# Designing a minibinder for a DUF86 domain-containing protein

Target sequence: MRDLKIYFHDILDSINLIEKYISGKKEQDFIDDIQLQDSVIRRLEIIGEAVKHIPESIRNQNLSIPWRQIAGLRDMLIHEYFGIKMSRVWKILIENLSELKNTIICLIVEKNDEDRY

Starting binder: SEEEEILSNVRMAADAIVEEIASRGGLSKEEIFEEALEDLDAYLMLIVDTKEEQEKYKDSGVKRIRERIEEVLAR

Predicted structure:
């Protein structure tokens, strides 16, 4: 299933970039740095779009991840709806990305095992 | 009040979400509703700090989404 693995890698690559961007940073650093915000938001948009392509059957096997909220991120961040707080974006980075990353790694490994042969 | 401001923002977001999705054309009422729910959940996650607060305002957002879908489909 090459198309699905492409989306998994888009998510993983984007998470790895976000981790690199925020390495050694604190929340106030993120709030004060518009360039960092823009870079992170671009990666979150890619993640949100890619998550929309993950089958519900897979999402239902991993219910600790807020799939619906992540899937909607692209539309929210692109349209810049009123009241969006950068402190909330930061909290998503700190609280949600690590578990999503680990889940995606496992899914890539499972798909590689299925494709061996 | 802060609560009234949040509710106003949720209403405006619900309207904009439905209008954006419906503008694509070709979607059933159920398809518009399901995608609007995803967008509402993402929006709430970005405007308030806790899951409890997100759930507090979700009913208002869902109600407005349903109303807006009916308004859009009636025109």
């Amino acid at each position: 299933m090459r198309d699905l693995k492409i989306y998994f890698h888009d998510i993983l690559d984007s998470i790895n970039l976000i981790e690199k961007y925020i390495s050694g940073k604190k929340e106030q650093d993120f709030i004060d740095d518009i360039q960092l915000q823009d870079s992170v938001i671009r990666r979150l948009e890619i993640i949100g779009e890619a998550v929309k392509h993950i089958p519900e059957s897979i999402r239902n096997q991993n219910l600790s991840i807020p799939w619906r909220q992540i899937a909607g991120l692209r539309d929210m961040l692109i349209h810049e709806y009123f009241g969006i707080k950068m402190s909330r974006v930061w909290k998503i980075l700190i609280e949600n990305l690590s578990e999503l990353k680990n889940t995606i790694i496992c899914l890539i490994v499972e798909k590689n095992d299925e494709d061996r042969y | 009040s802060e609560e009234e401001e949040i509710l106003s923002n949720v209403r405006m977001a619900a309207d904009a979400i439905v209008e954006e999705i419906a503008s694509r054309g070709g979607l059933s009422k159920e398809e518009i509703f399901e995608e609007a729910l995803e967008d509402l959940d993402a929006y709430l996650m970005l405007i308030v700090d806790t899951k409890e607060e997100q759930e507090k305002y979700k009913d208002s957002g869902v109600k407005r989404i349903r109303e807006r879908i009916e308004e859009v489909l009636a025109r």

Every structure and effect described here is computed, not measured, and each outcome reflects how a model rates the predicted interface.

## Helix 2 and the surface from Arg68 to Val89

The first candidate swaps the binder's methionine 12 to leucine, leucine 46 to alanine and isoleucine 47 to phenylalanine. In the starting design, which is the initial baseline, Met12 touches target Phe82, Leu46 nestles among target Leu73, Met76, Ile84 and Val89, and Ile47 rests on target Gly83 and Ile84. The swaps likely disfavor complex formation, and the baseline stays. No reliable arrangement of the chains emerges. Alanine may leave a hydrophobic hollow unfilled, though the other swaps could contribute.

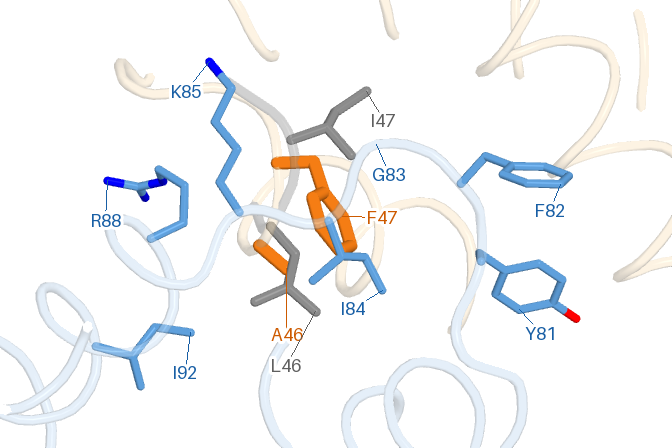
Leucine 46 to alanine and isoleucine 47 to phenylalanine, laid onto the earlier pose near target Phe82, Ile84 and Arg88, with old side chains gray, new ones orange and target residues blue. Dashes in these pictures mark polar contacts in a single prediction; the description keeps to bonds found in a majority of the models.

Next come glutamate 38 to tryptophan, leucine 46 to aspartate and isoleucine 47 to histidine. Glu38 lies against target Arg68, while the other two share target Ile84. This binder is predicted to engage less tightly than the baseline and is dropped. Its placement is uncertain, but burying a charge among Leu46's nonpolar partners would plausibly be costly.

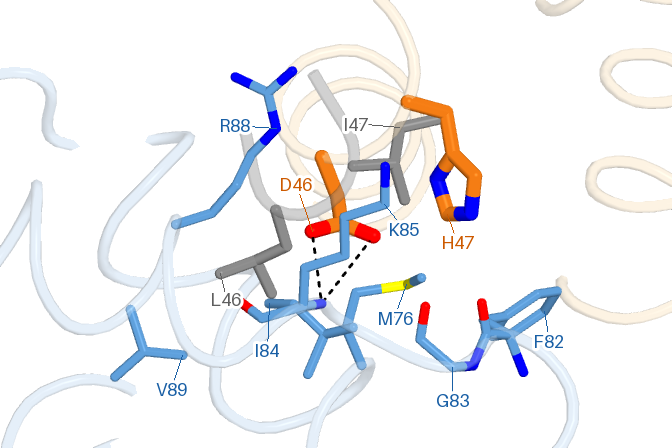
Leucine 46 to aspartate and isoleucine 47 to histidine, with target Met76, Ile84 and Val89.

Glutamate 38 to methionine, alone, alters that same neighbor of target Arg68. The modelled association is essentially unchanged, so the baseline stays. Methionine also leans on Arg68, suggesting that this contact needs no negative charge.

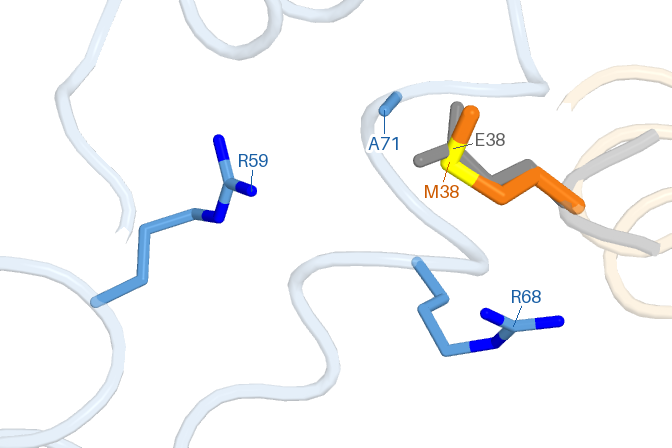
Glutamate 38 to methionine, with target Arg68 and Ala71.

Another candidate combines arginine 24 to lysine, alanine 42 to phenylalanine and leucine 46 to tyrosine. Arg24 forms a salt bridge with target Asp75, Ala42 faces target Gln69 and Gly72, and Leu46 fills its hydrophobic site. The computed verdict is detrimental, and the swaps are discarded. The model cannot settle on a complex, perhaps because aromatic rings crowd spaces suited to smaller side chains.

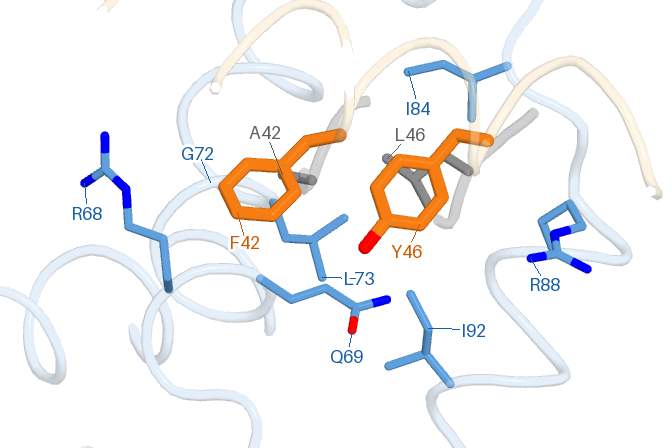
Leucine 46 to tyrosine and alanine 42 to phenylalanine, with target Gln69, Gly72 and Leu73.

Glutamate 34 to tyrosine, aspartate 41 to isoleucine and tyrosine 43 to tryptophan follow. Glu34 grazes target Arg68, Asp41 pairs with its charge, and Tyr43 contacts target Met76, Tyr81 and the Phe82 backbone. Expected affinity is lower, so none is kept. No trustworthy pose results. Removing acids near Arg68 or enlarging the ring at 43 could be responsible.

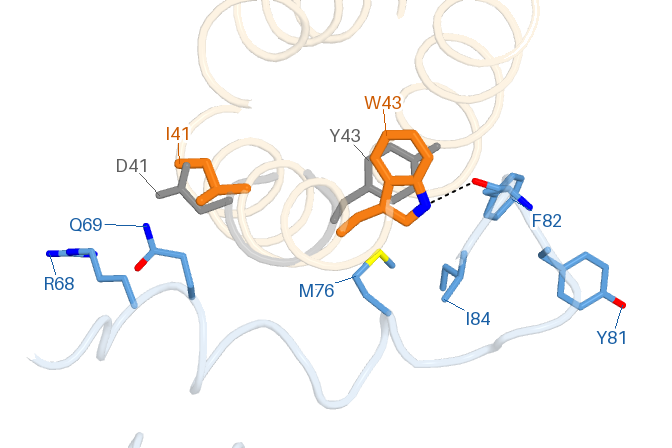
Tyrosine 43 to tryptophan and aspartate 41 to isoleucine, with target Arg68, Met76 and Tyr81.

## The binder loop and the target's basic residues

Aspartate 49 to glutamate changes a loop residue whose backbone hydrogen-bonds to target Arg88. Predicted affinity is conserved, and the baseline stands. The longer side chain rests on Arg88 and reaches target Lys91 for a salt bridge, which may be too exposed to water to add much.

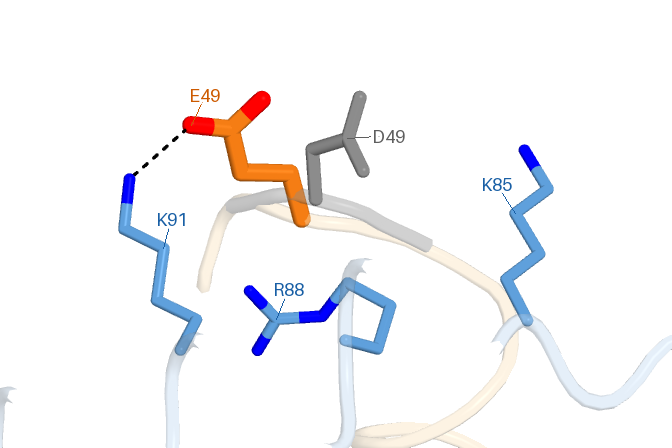
Aspartate 49 to glutamate, with target Arg88 and Lys91.

The next swaps are leucine 37 to alanine, aspartate 41 to glutamine and valine 48 to leucine. Leu37 brushes target Arg68, Asp41 forms a salt bridge with it, and Val48's backbone bonds to target Arg88. They likely leave complex formation unaffected and are not adopted. The backbone bond survives, but the salt bridge disappears and binder Leu46 loses target Val89. The bridge therefore seems dispensable in this combination.

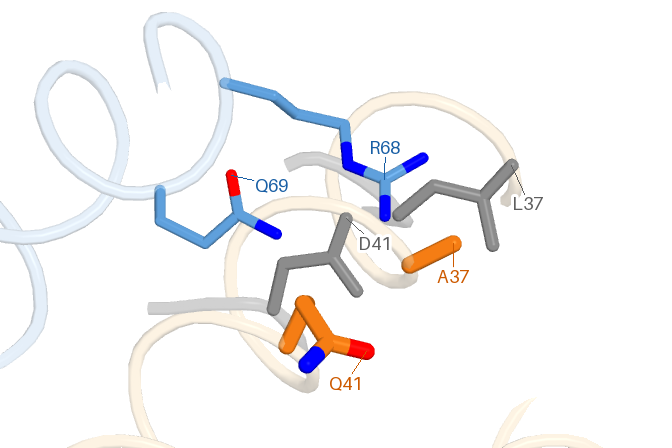
Aspartate 41 to glutamine and leucine 37 to alanine, with target Arg68 and Gln69.

Isoleucine 17 to phenylalanine, glutamate 20 to serine and isoleucine 47 to aspartate span two binder helices. Ile17 meets target Met76 and Tyr81, Glu20 skims target His79, and Ile47 lies on target Gly83 and Ile84. This candidate is expected to bind less tightly and is set aside. Its docking is unresolved, leaving crowding at 17 and a poorly accommodated charge at 47 as possible causes.

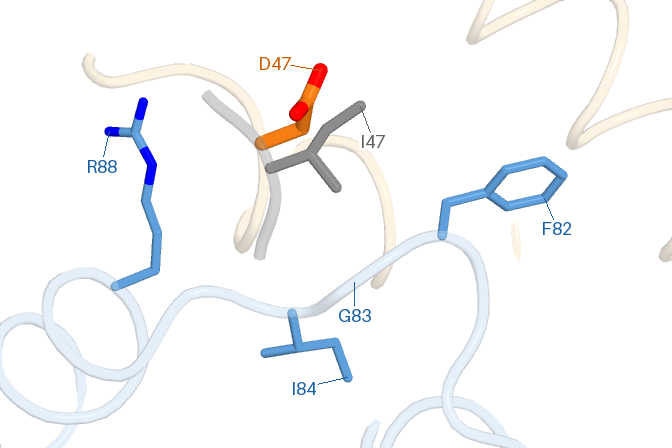
Isoleucine 47 to aspartate, with target Gly83 and Ile84.

Glutamate 38 to arginine comes with glutamine 54 to isoleucine. Glu38 adjoins target Arg68, and Gln54 only fleetingly meets target Gln69 and Arg88. The predicted association holds steady, as does the baseline. Ile54 has no lasting partner, while Arg38 still lies against Arg68 despite their like charges. Position 38 apparently tolerates varied flexible side chains.

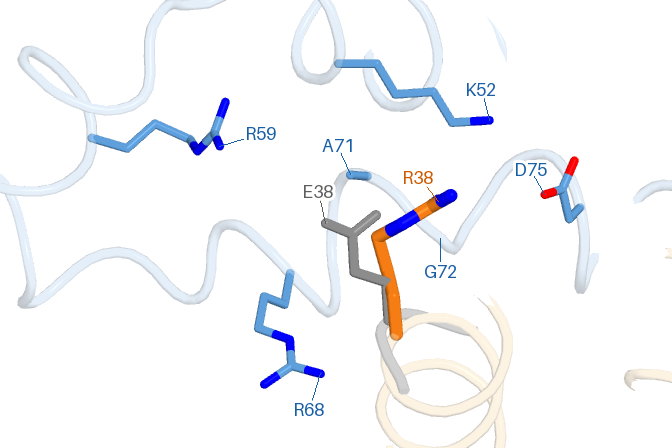
Glutamate 38 to arginine, with target Arg68, Ala71 and Asp75.

## Around target Asp75, Met76 and Arg88

This candidate carries aspartate 39 to serine, leucine 46 to aspartate and valine 48 to tryptophan. Asp39 touches target Met76 and sits near the like charge of target Asp75, Leu46 also meets Met76, and Val48 bonds to target Arg88. The prediction is unfavorable, so the baseline stays. With no dependable complex to inspect, the charge at 46 is again a suspect.

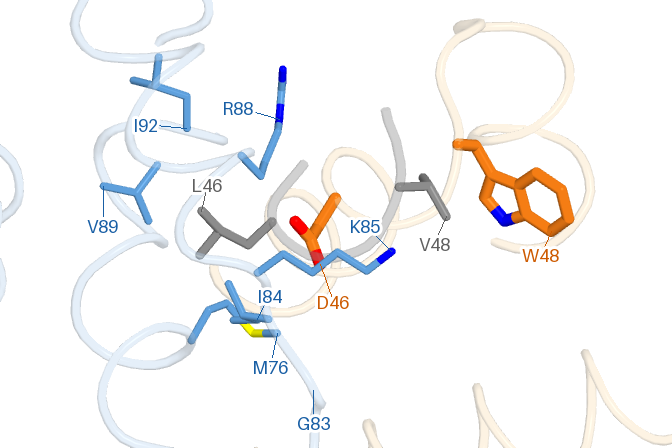
Leucine 46 to aspartate and valine 48 to tryptophan, with target Ile84, Arg88 and Val89.

Asparagine 9 to leucine, aspartate 39 to methionine, methionine 45 to isoleucine and leucine 46 to glutamate arrive together. Asn9 touches target Phe82, Asp39 and Leu46 flank target Met76, and Met45 reaches target Gln69 and Ile92. Modelled affinity falls, and the candidate is dropped. The chains find no convincing fit. Every replacement of Leu46 so far shares this result, which implicates it, although it never changes alone.

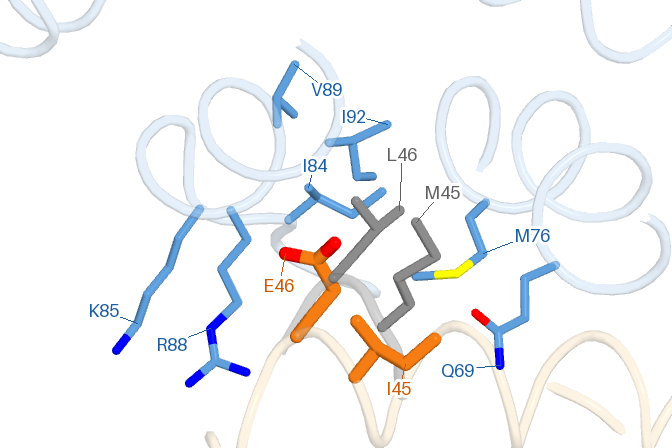
Leucine 46 to glutamate and methionine 45 to isoleucine, with target Gln69, Met76 and Ile92.

The following candidate swaps alanine 16 to arginine, glutamate 30 to aspartate, glutamate 38 to asparagine and aspartate 39 to asparagine. Ala16 touches target Tyr81, Glu30 has no steady partner, Glu38 meets target Arg68, and Asp39 lies near target Asp75. Predicted affinity is improved, and this becomes the baseline. Arg16 hydrogen-bonds to the backbone of target His79, Asn38 bonds to Arg68, and Asn39 keeps the Met76 contact without the clash of charges. Binder Ala13 and Ile17 also gain contacts with Tyr81. New bonds and less repulsion may both help, but no swap can be singled out.

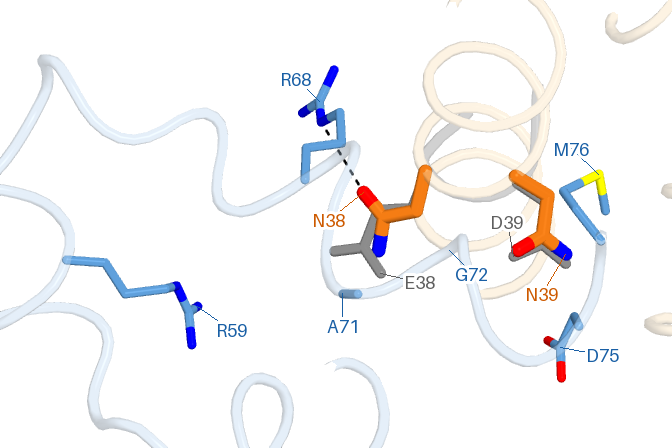
Aspartate 39 to asparagine and glutamate 38 to asparagine, with target Arg68, Asp75 and Met76.

Next are methionine 12 to alanine, valine 48 to leucine and the binder's own arginine 68 to glutamine. In this baseline Val48 only grazes target Arg88, and the other two lack steady contacts. The swaps likely favor complex formation and are carried forward. Leu48 restores the backbone bond to Arg88, while binder Arg24 and Asn39 gain a salt bridge and a hydrogen bond to target Asp75. The binder may seat better overall, but Leu48 also appeared in a neutral candidate, so credit remains uncertain.

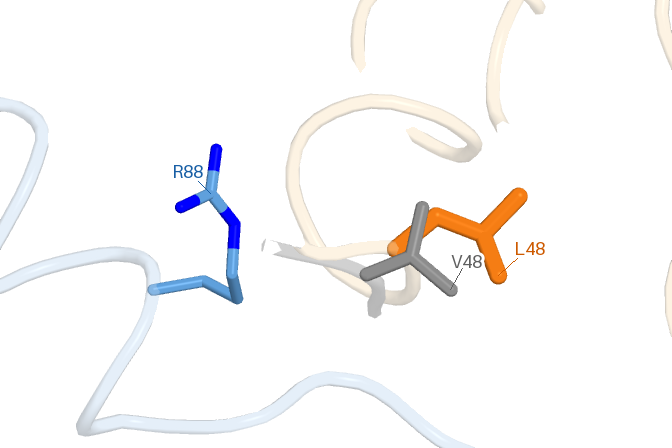
Valine 48 to leucine, with target Arg88.

## The Ile92 patch and the edges of the interface

Methionine 45 to tryptophan changes a residue touching target Gln69, Leu73 and Ile92. This binder is predicted to engage more tightly and becomes the baseline. Tryptophan keeps those partners and the backbone bond to target Arg88, and adds target Pro66, Ile70 and Asn96. Its broad ring probably covers a largely nonpolar patch that methionine only partly fills.

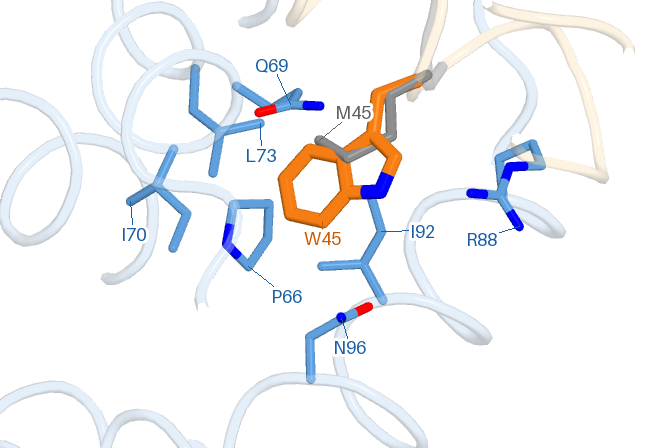
Methionine 45 to tryptophan, with target Pro66, Ile70, Leu73, Ile92 and Asn96.

Glutamate 20 to isoleucine alters a residue in slight contact with target His79 and Tyr81. The computed association barely shifts, and the swap is not kept. Isoleucine settles against His79, but binder Asn9, Ile17 and Leu46 lose contacts, possibly offsetting the gain.

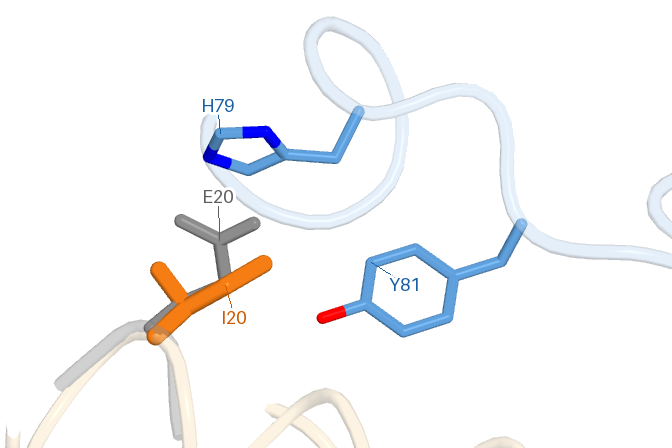
Glutamate 20 to isoleucine, with target His79 and Tyr81.

Glutamate 5 to arginine reverses a charge that has no steady target partner. The modelled effect is inconsequential, so the baseline stays. Arginine finds no partner either, presumably being too far away.

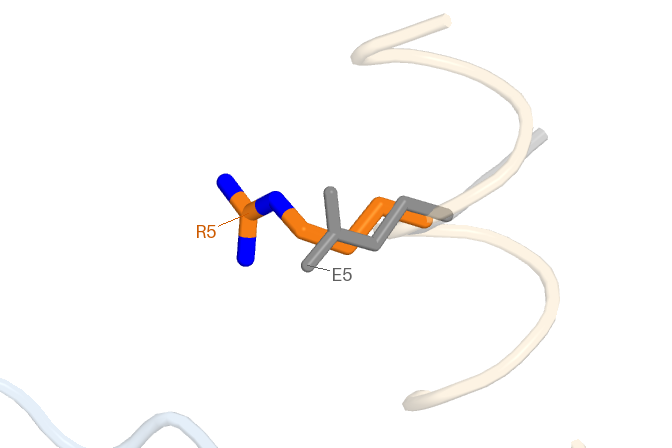
Glutamate 5 to arginine, with no target residue close enough to draw.

## From target Gly72 to the Phe82 region

Alanine 42 to valine enlarges the residue facing target Gln69 and Gly72. Expected affinity is lower, and alanine stays. Valine adds target Arg68 and Met76, and binder Asp49 gains salt bridges, yet binder Arg24 loses target Asp75 and Ile17 loses its bond to target Tyr81. Extra bulk opposite the glycine probably shifts the binder, which would also fit the earlier phenylalanine result.

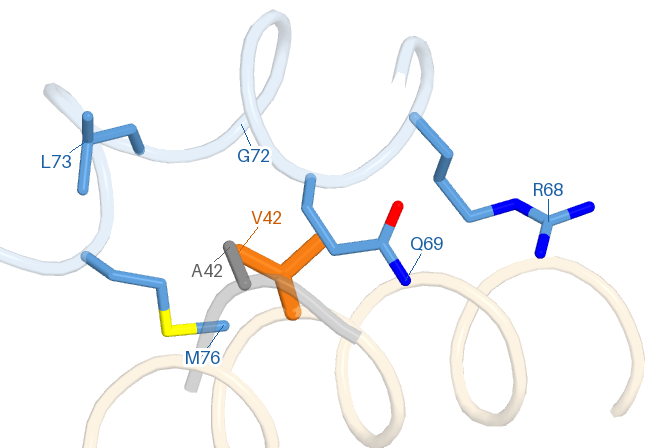
Alanine 42 to valine, with target Gln69, Gly72 and Met76.

Phenylalanine 33 to tyrosine accompanies isoleucine 47 to glutamine. Phe33 makes no steady target contact, while Ile47 rests on target Gly83 and Ile84. Predicted affinity is improved, and both join the baseline. Tyr33 remains off the interface. Gln47 hydrogen-bonds to the backbone of target Phe82 and Gly83 and retains the backbone bond to target Lys85. Binder Ala13, Arg16 and Ile17 gather on Phe82, at the cost of contacts including Arg16's bond to target His79. A neutral amide plausibly suits this exposed backbone better than the rings and acid tried earlier, though neither swap is isolated.

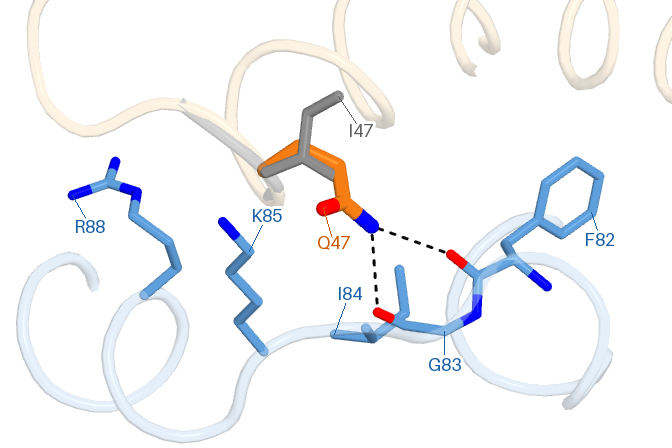
Isoleucine 47 to glutamine, with target Phe82, Gly83 and Lys85.

Isoleucine 65 to valine trims a helix 3 residue with no steady target contact. It likely leaves complex formation unaffected and is not retained. Valine also stays clear of the target, which probably explains the result.

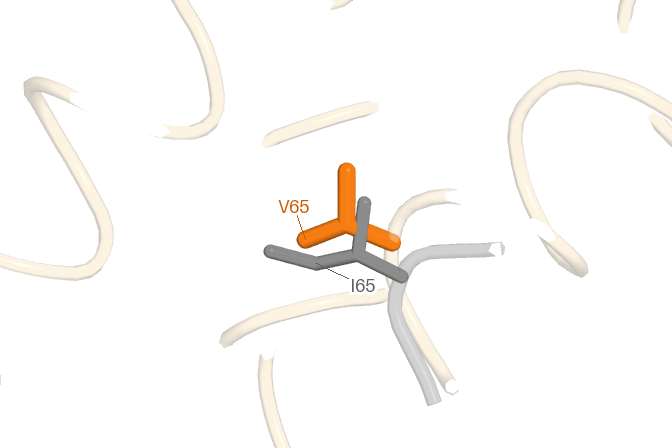
Isoleucine 65 to valine, with no target residue close enough to draw.

## What this target wants

The best design is the baseline that gained Tyr33 and Gln47. Its modelled interface is confident and rates far above that of the start.

Final binder: SEEEEILSNVRAAADRIVEEIASRGGLSKDEIYEEALNNLDAYLWLQLDTKEEQEKYKDSGVKRIREQIEEVLAR

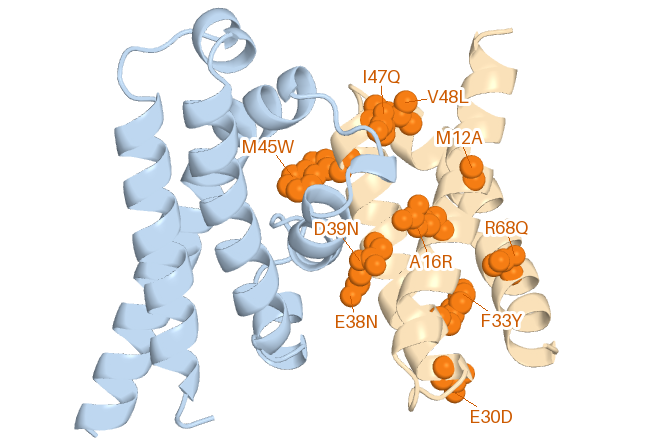
The whole final complex, with the target pale blue, the binder pale orange and side chains that differ from the start as orange spheres.

The predictions favor an interface carried by binder helix 2. Position 45 suits a large aromatic reaching target Pro66, Ile70, Leu73 and Ile92, the clearest gain from a single swap. Leucine at 46 fits among target Leu73, Met76 and Ile84, and alanine at 42 allows a close approach to target Gly72. Binder Ala13, Arg16, Ile17 and Tyr43 cover the target surface formed by Met76, Tyr81 and Phe82.

Around that core, the favored combinations place neutral amides at binder positions 38, 39 and 47, facing target Arg68, Asp75 and the Phe82–Gly83 backbone respectively. They also keep binder Arg24 paired with Asp75 and preserve backbone bonds to target Lys85 and Arg88.

The predictions argue against bulk at 42 and, less directly, against replacing Leu46 or placing an acid beside target Asp75. Extra contacts at the rim and isolated swaps away from the target bring little predicted benefit.